Reading the interface between a nanobody and antitoxin HicB

The target is the antitoxin HicB from an Actinomycetes bacterium, possibly just one domain of it.

Target sequence: MVEVVERKTYHVDAYQDDKWWVLQVQEMPNAISQVKSLDQADEWIREAINIVSDEPEDSFDVVIIPVVGEELEAALAEAREFAAELDQFQQRMARMSRSVVHELSKLNIKGKDIAAILKVSPQRVSQLLKGNK

The binder is a nanobody of 115 residues.

Starting sequence: EVQLVESGGGLVQAGESLRLSCAASGSLSDNYSIGWYRQPPGKQREGVAAIQPNGYTLYAESVKGRFAISKANAKNTVYLQMNSLRPEDTAVYYCKVLQDSRRYWGQGTQVTVSS

Numbering runs sequentially along each chain, without an antibody scheme. The site on the target combines a helical face (Q40, E43, W44, E47, A48, I51, V52), neighboring strands (W20 and I32 through V35) and loop residues such as K19, K36 and E57. All structures here are modeled, so every binding effect is a prediction, not a measurement.

Each trial mutates the binder and is compared with the reference, the best design so far, which is initially the starting sequence.

Trial 1 combines D30K and L58Y. D30, in CDR1, forms a salt bridge with target K36, and L58, in CDR2, rests on target A48 and I51. The variant is predicted to engage the target far less strongly than the reference. No reliable pose emerges. Lysine may repel the target's lysine, and tyrosine may crowd the helix, but the two effects cannot be separated.

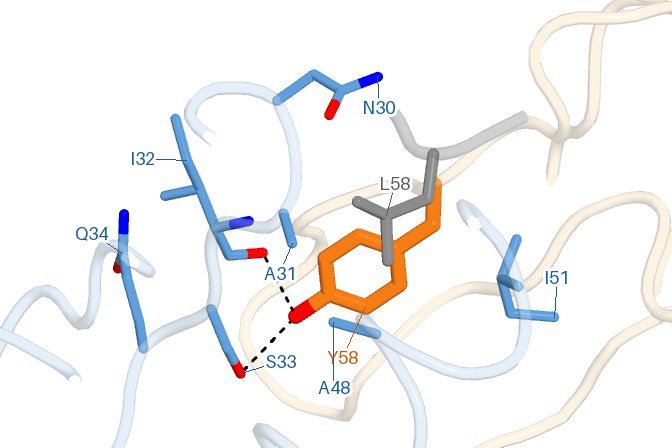
L58Y near target I32, A48 and I51, with the old side chain gray, the new one orange and target residues blue. These views use one predicted model apiece and draw its polar contacts as dashes; the text counts only contacts that most of the models share.

Trial 2 pairs Q52H and Y59P in CDR2. Q52 hydrogen-bonds to target S33, while Y59 only grazes target I51 and V52. Relative to the reference, the pair seems to strongly disfavor complex formation in the model. The binder has no dependable placement. Proline could distort the backbone, or histidine could fit poorly.

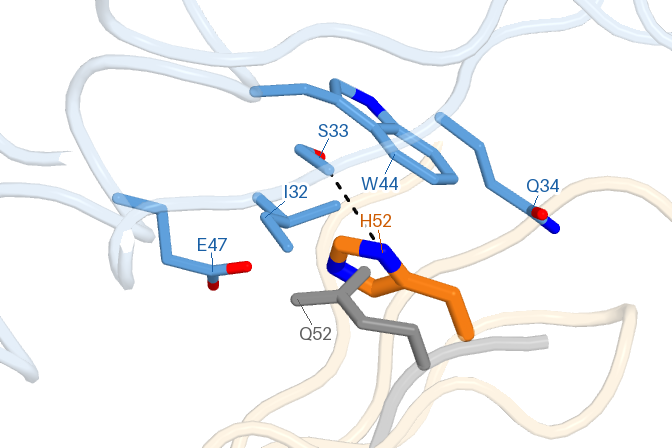
Q52H near target S33, W44 and E47.

Trial 3 examines S33T and P53S. Binder S33, in CDR1, touches target W44 and hydrogen-bonds to E47, while P53, in CDR2, lies against target W20, Q34 and W44. Predicted binding is diminished. T33 touches E47 and S53 hydrogen-bonds to Q34, but neither packs against a target tryptophan. Losing that nonpolar contact is a plausible cost.

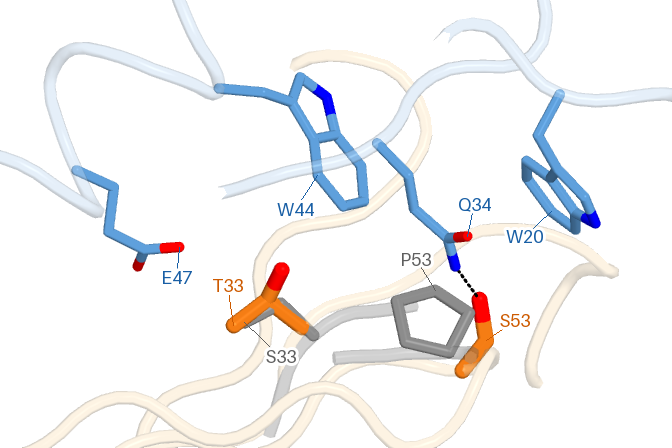
P53S and S33T with target W20, Q34, W44 and E47.

Trial 4 makes Q52R, replacing the glutamine that bonds to target S33. The variant is expected to engage the target about as strongly as the reference, which stays. Arginine keeps that bond, reaches target W44 and forms a salt bridge with E47. Meanwhile binder N31 loses target W20 and binder P53 loses Q34, which may offset the gains.

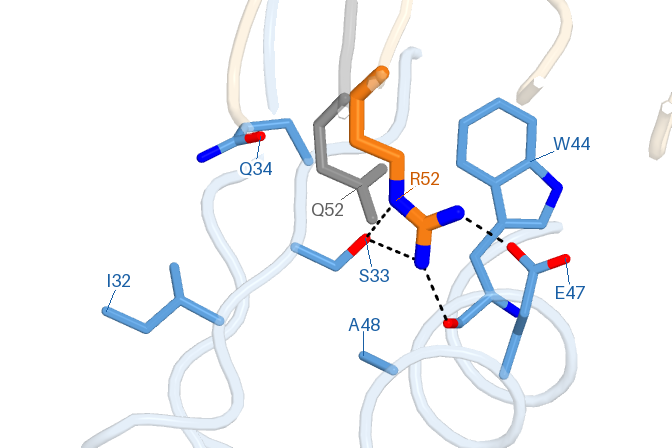
Q52R with target S33, W44 and E47.

Trial 5 changes the same glutamine with Q52T. Relative to the reference, it is predicted to disfavor complex formation. Threonine hydrogen-bonds to target Q34 in place of S33. Since arginine is tolerated, this position may need the reach of a long, flexible polar side chain.

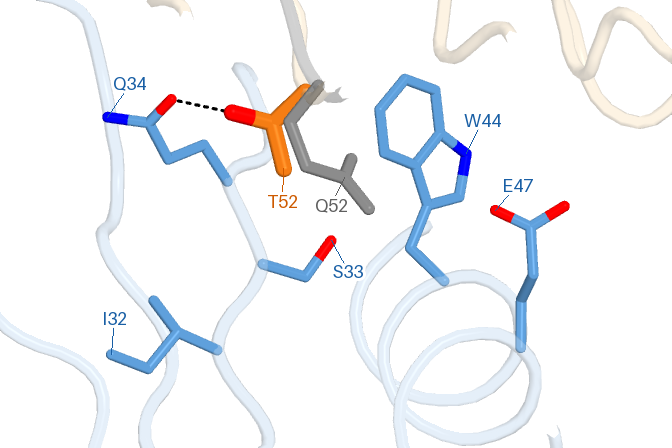
Q52T with target S33 and Q34.

Trial 6 examines Y56K and Y59L in CDR2. Y56 leans on target I32, and Y59 skims I51 and V52. Modeled binding is diminished. The new residues keep those contacts, but binder N31 loses target W20 and K36, and framework Y37 loses target I51. These indirect losses may outweigh new bonds elsewhere, though neither mutation can be singled out.

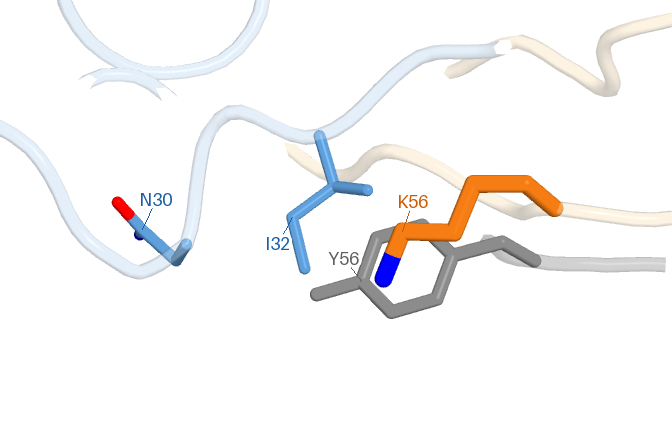
Y56K near target N30 and I32.

Trial 7 combines L58E and R103K. L58 covers target A48 and I51, and R103, in CDR3, forms salt bridges with target E43 and E57. The variant is predicted to engage the target far less strongly than the reference. No credible pose is found. Glutamate would put a charge on a nonpolar patch, and lysine may span two carboxylates less well than arginine.

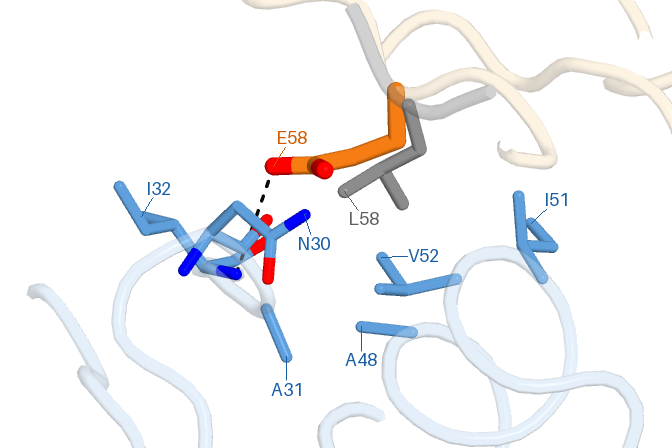
L58E near target A48, I51 and V52.

Trial 8 makes Y56W and L58F, enlarging the residues that meet target I32 and the A48 and I51 patch, respectively. Relative to the reference, the pair is computed to strongly disfavor complex formation. The model settles on no clear pose. Both side chains remain hydrophobic, so shape or bulk is the likelier problem.

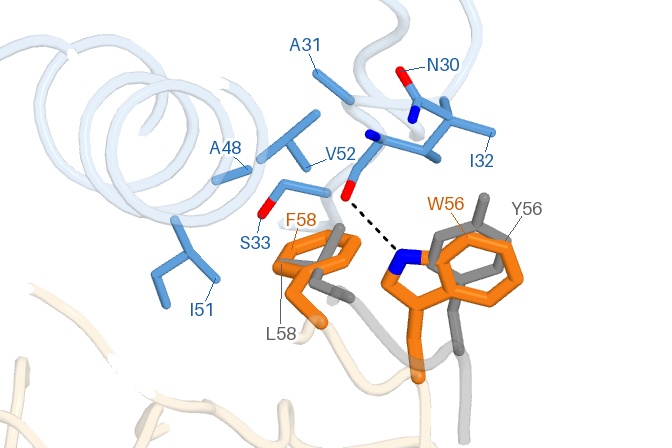
L58F and Y56W near target I32, A48 and I51.

Trial 9 examines D30W, at the aspartate paired with target K36. Predicted binding is diminished. Tryptophan lies against target W20 and K36 but cannot form the salt bridge, suggesting that charge is worth more here than added surface.

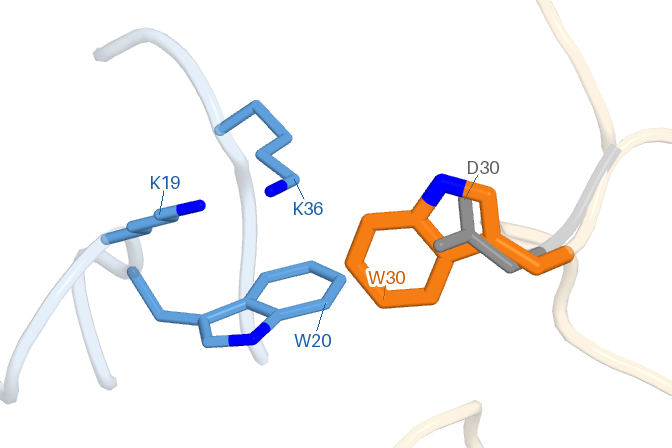
D30W with target K19, W20 and K36.

Trial 10 pairs S33G and L58I. Binder S33 meets target W44 and E47, and L58 meets A48 and I51. The variant is expected to engage the target far less strongly than the reference. Its placement is too uncertain to read. Glycine removes a hydroxyl and loosens the backbone, while isoleucine branches closer to the backbone than leucine, and either could matter.

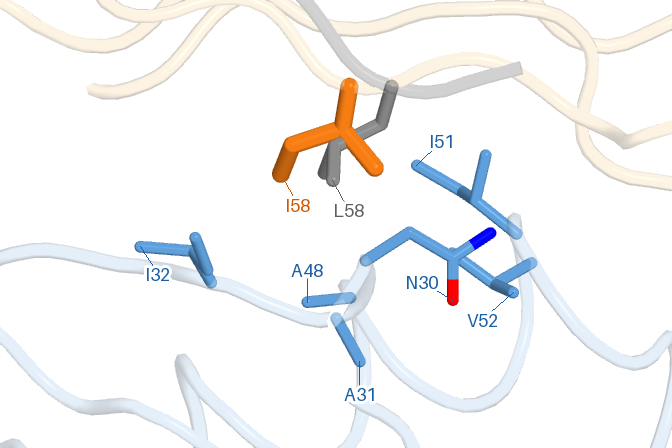
L58I near target I32, A48 and I51.

Trial 11 combines N31Q and R102A. N31, in CDR1, touches target W20 and K36, while R102, in CDR3, has no lasting target contact. Relative to the reference, the pair is predicted to favor complex formation, and this variant becomes the reference. Q31 adds packing against target V35 and W44 and hydrogen-bonds to Q40 and the K36 backbone. Binder Q52 shifts its bond to the target I32 backbone, and the backbone of binder D100 bonds to W44. Glutamine's extra reach is an attractive explanation, but A102, though still out of contact, may contribute.

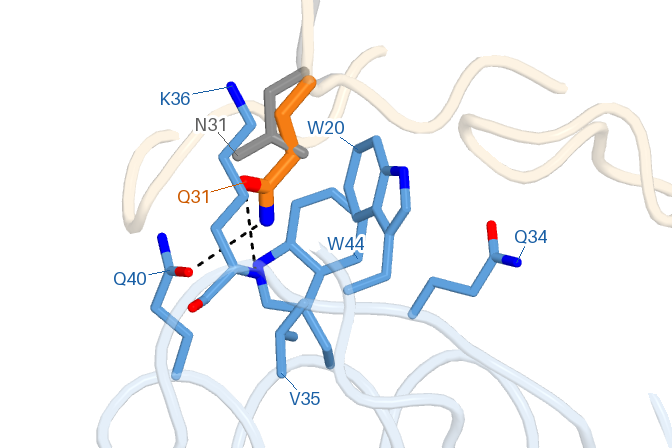
N31Q with target W20, V35, K36, Q40 and W44.

Trial 12 examines D30E. In the current reference, D30 forms salt bridges with both target K19 and K36. Predicted binding is enhanced, and the mutation is carried forward. Glutamate keeps both bridges and packs against K36, a contact that binder Q31 gives up. The extra methylene probably lets the acid meet the lysines more comfortably.

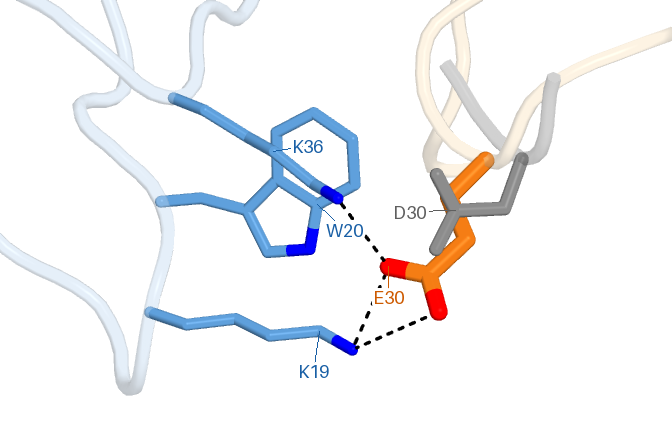
D30E with target K19, W20 and K36.

Trial 13 makes S33T and N54L. Binder S33 now touches only target W44, while N54, in CDR2, contacts target Q34 and bonds to it through its own backbone. The variant is predicted to engage the target more strongly than the reference, and replaces it. L54 keeps the Q34 contacts and adds target W20, binder Y56 gains Q34, and T33 only brushes W44 and E47. Leucine covering the tryptophan ring seems the likely benefit, although it is not tested alone.

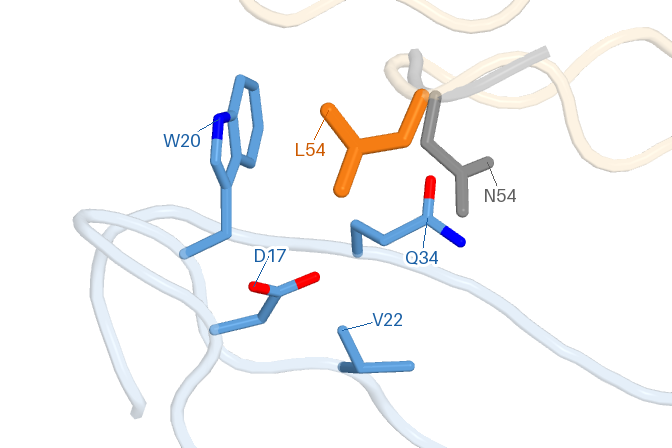
N54L with target W20, V22 and Q34.

Trial 14 pairs Y56F and L58W. Y56 now contacts target I32 and Q34, and L58 nestles among I32, A48, I51 and V52. Relative to the reference, the pair seems to strongly disfavor complex formation in the model. No trustworthy pose results. Tryptophan may be too large for the leucine's niche, though the loss of the tyrosine hydroxyl is not ruled out.

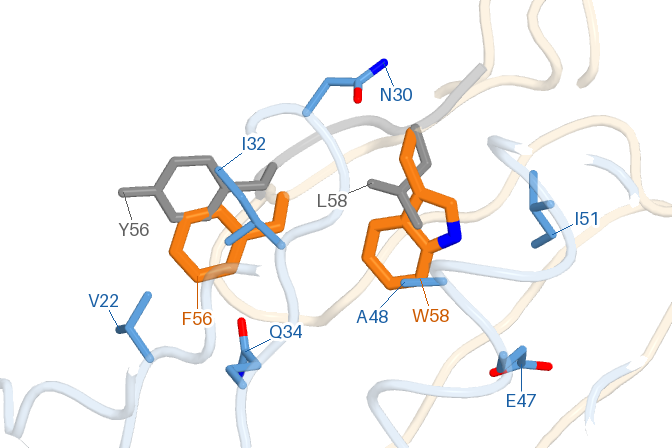
L58W and Y56F near target I32, Q34, A48 and I51.

Trial 15 examines Y56N, removing the ring that lies on target I32 and Q34. Computed binding is essentially unaffected, and the reference stays. Asparagine still touches I32 and hydrogen-bonds to its backbone and to Q34. Polar bonds apparently can stand in for aromatic packing here.

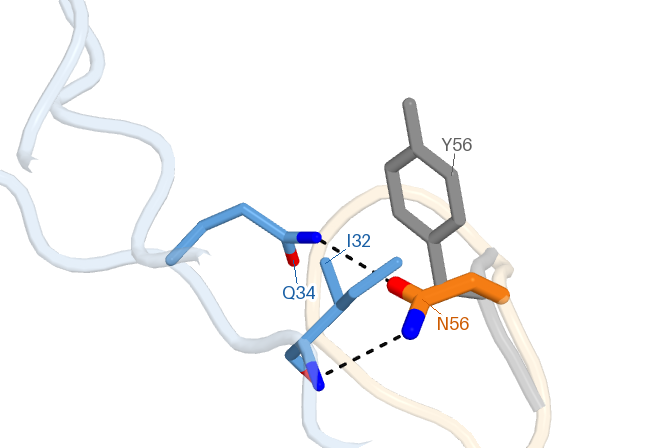
Y56N with target I32 and Q34.

Trial 16 combines L54I and D100T. L54 contacts target W20 and Q34, and D100, in CDR3, bonds through its backbone to target W44. The variant is predicted to engage the target far less strongly than the reference. I54 keeps Q34 but loses W20, T100 hardly reaches W44, and binder E30 loses both salt bridges. The damage appears to spread beyond the mutated positions, and either change could start it.

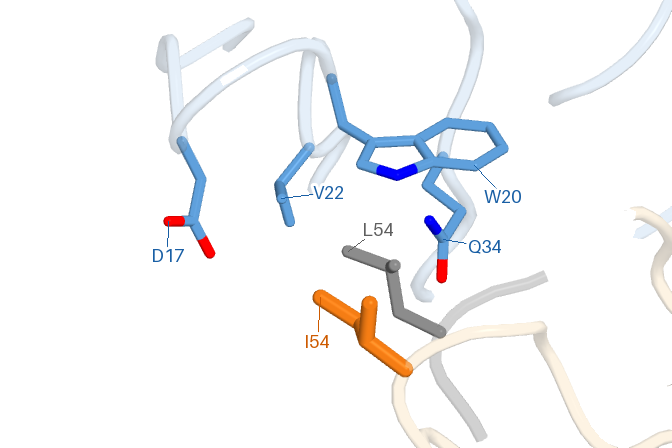
L54I with target W20, V22 and Q34.

Trial 17 makes Y56W alone, at the tyrosine touching target I32 and Q34. Relative to the reference, it is expected to leave complex formation about unchanged, and it is not kept. Tryptophan retains only the I32 contact. This tolerance points toward L58F as the trouble in trial 8, although the reference has changed since then.

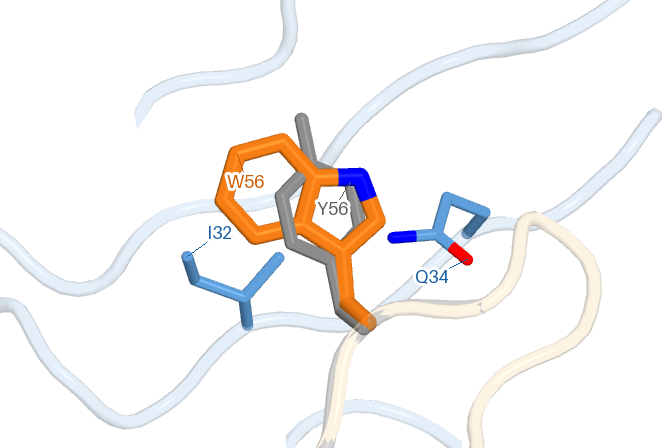
Y56W with target I32 and Q34.

Trial 18 examines Y59F and S101R. Y59 grazes target I51 and V52, and S101, in CDR3, hydrogen-bonds to target E43. Predicted binding is essentially unaffected, so the reference stays. F59 remains peripheral, while R101 forms salt bridges with target D39 and E43. The contacts do not explain why these bring no gain.

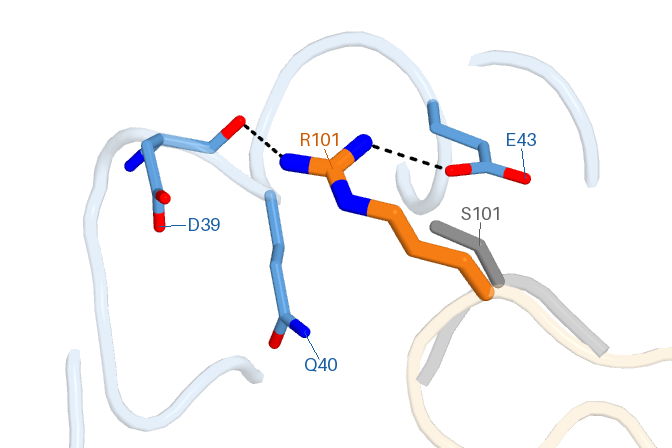
S101R with target D39, Q40 and E43.

The best design overall comes from trial 13 and carries D30E, N31Q, S33T, N54L and R102A. It is predicted to bind far better than the starting design, with a confidently modeled interface.

Final sequence: EVQLVESGGGLVQAGESLRLSCAASGSLSEQYTIGWYRQPPGKQREGVAAIQPLGYTLYAESVKGRFAISKANAKNTVYLQMNSLRPEDTAVYYCKVLQDSARYWGQGTQVTVSS

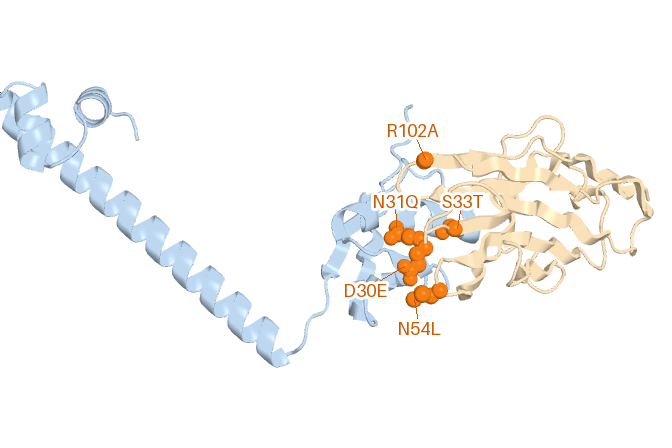
The whole final complex, with the target pale blue, the binder pale orange and side chains that differ from the start as orange spheres.

For this target, the predictions favor an acid at binder position 30, preferably glutamate, facing target K19 and K36, and glutamine at 31 reaching toward Q40. They favor a long polar side chain at 52 along the target strand, with P53 and L54 covering target W20. Binder L58 suits the nonpolar patch of target I32, A48, I51 and V52. In the best model, binder L98 rests on target W44, while binder K96 and R103 meet the target's acidic E47, E43 and E57, though none of these three is varied alone.

Binder position 56 accepts tyrosine, asparagine or tryptophan, and added positive charge at 52 or 101 brings no clear predicted gain. The models argue against removing the acid at 30, shortening 52 to threonine or giving up the packing on target W20. Above all they favor leaving L58 in place, since every variant that replaces it, always alongside another mutation, loses a reliable pose.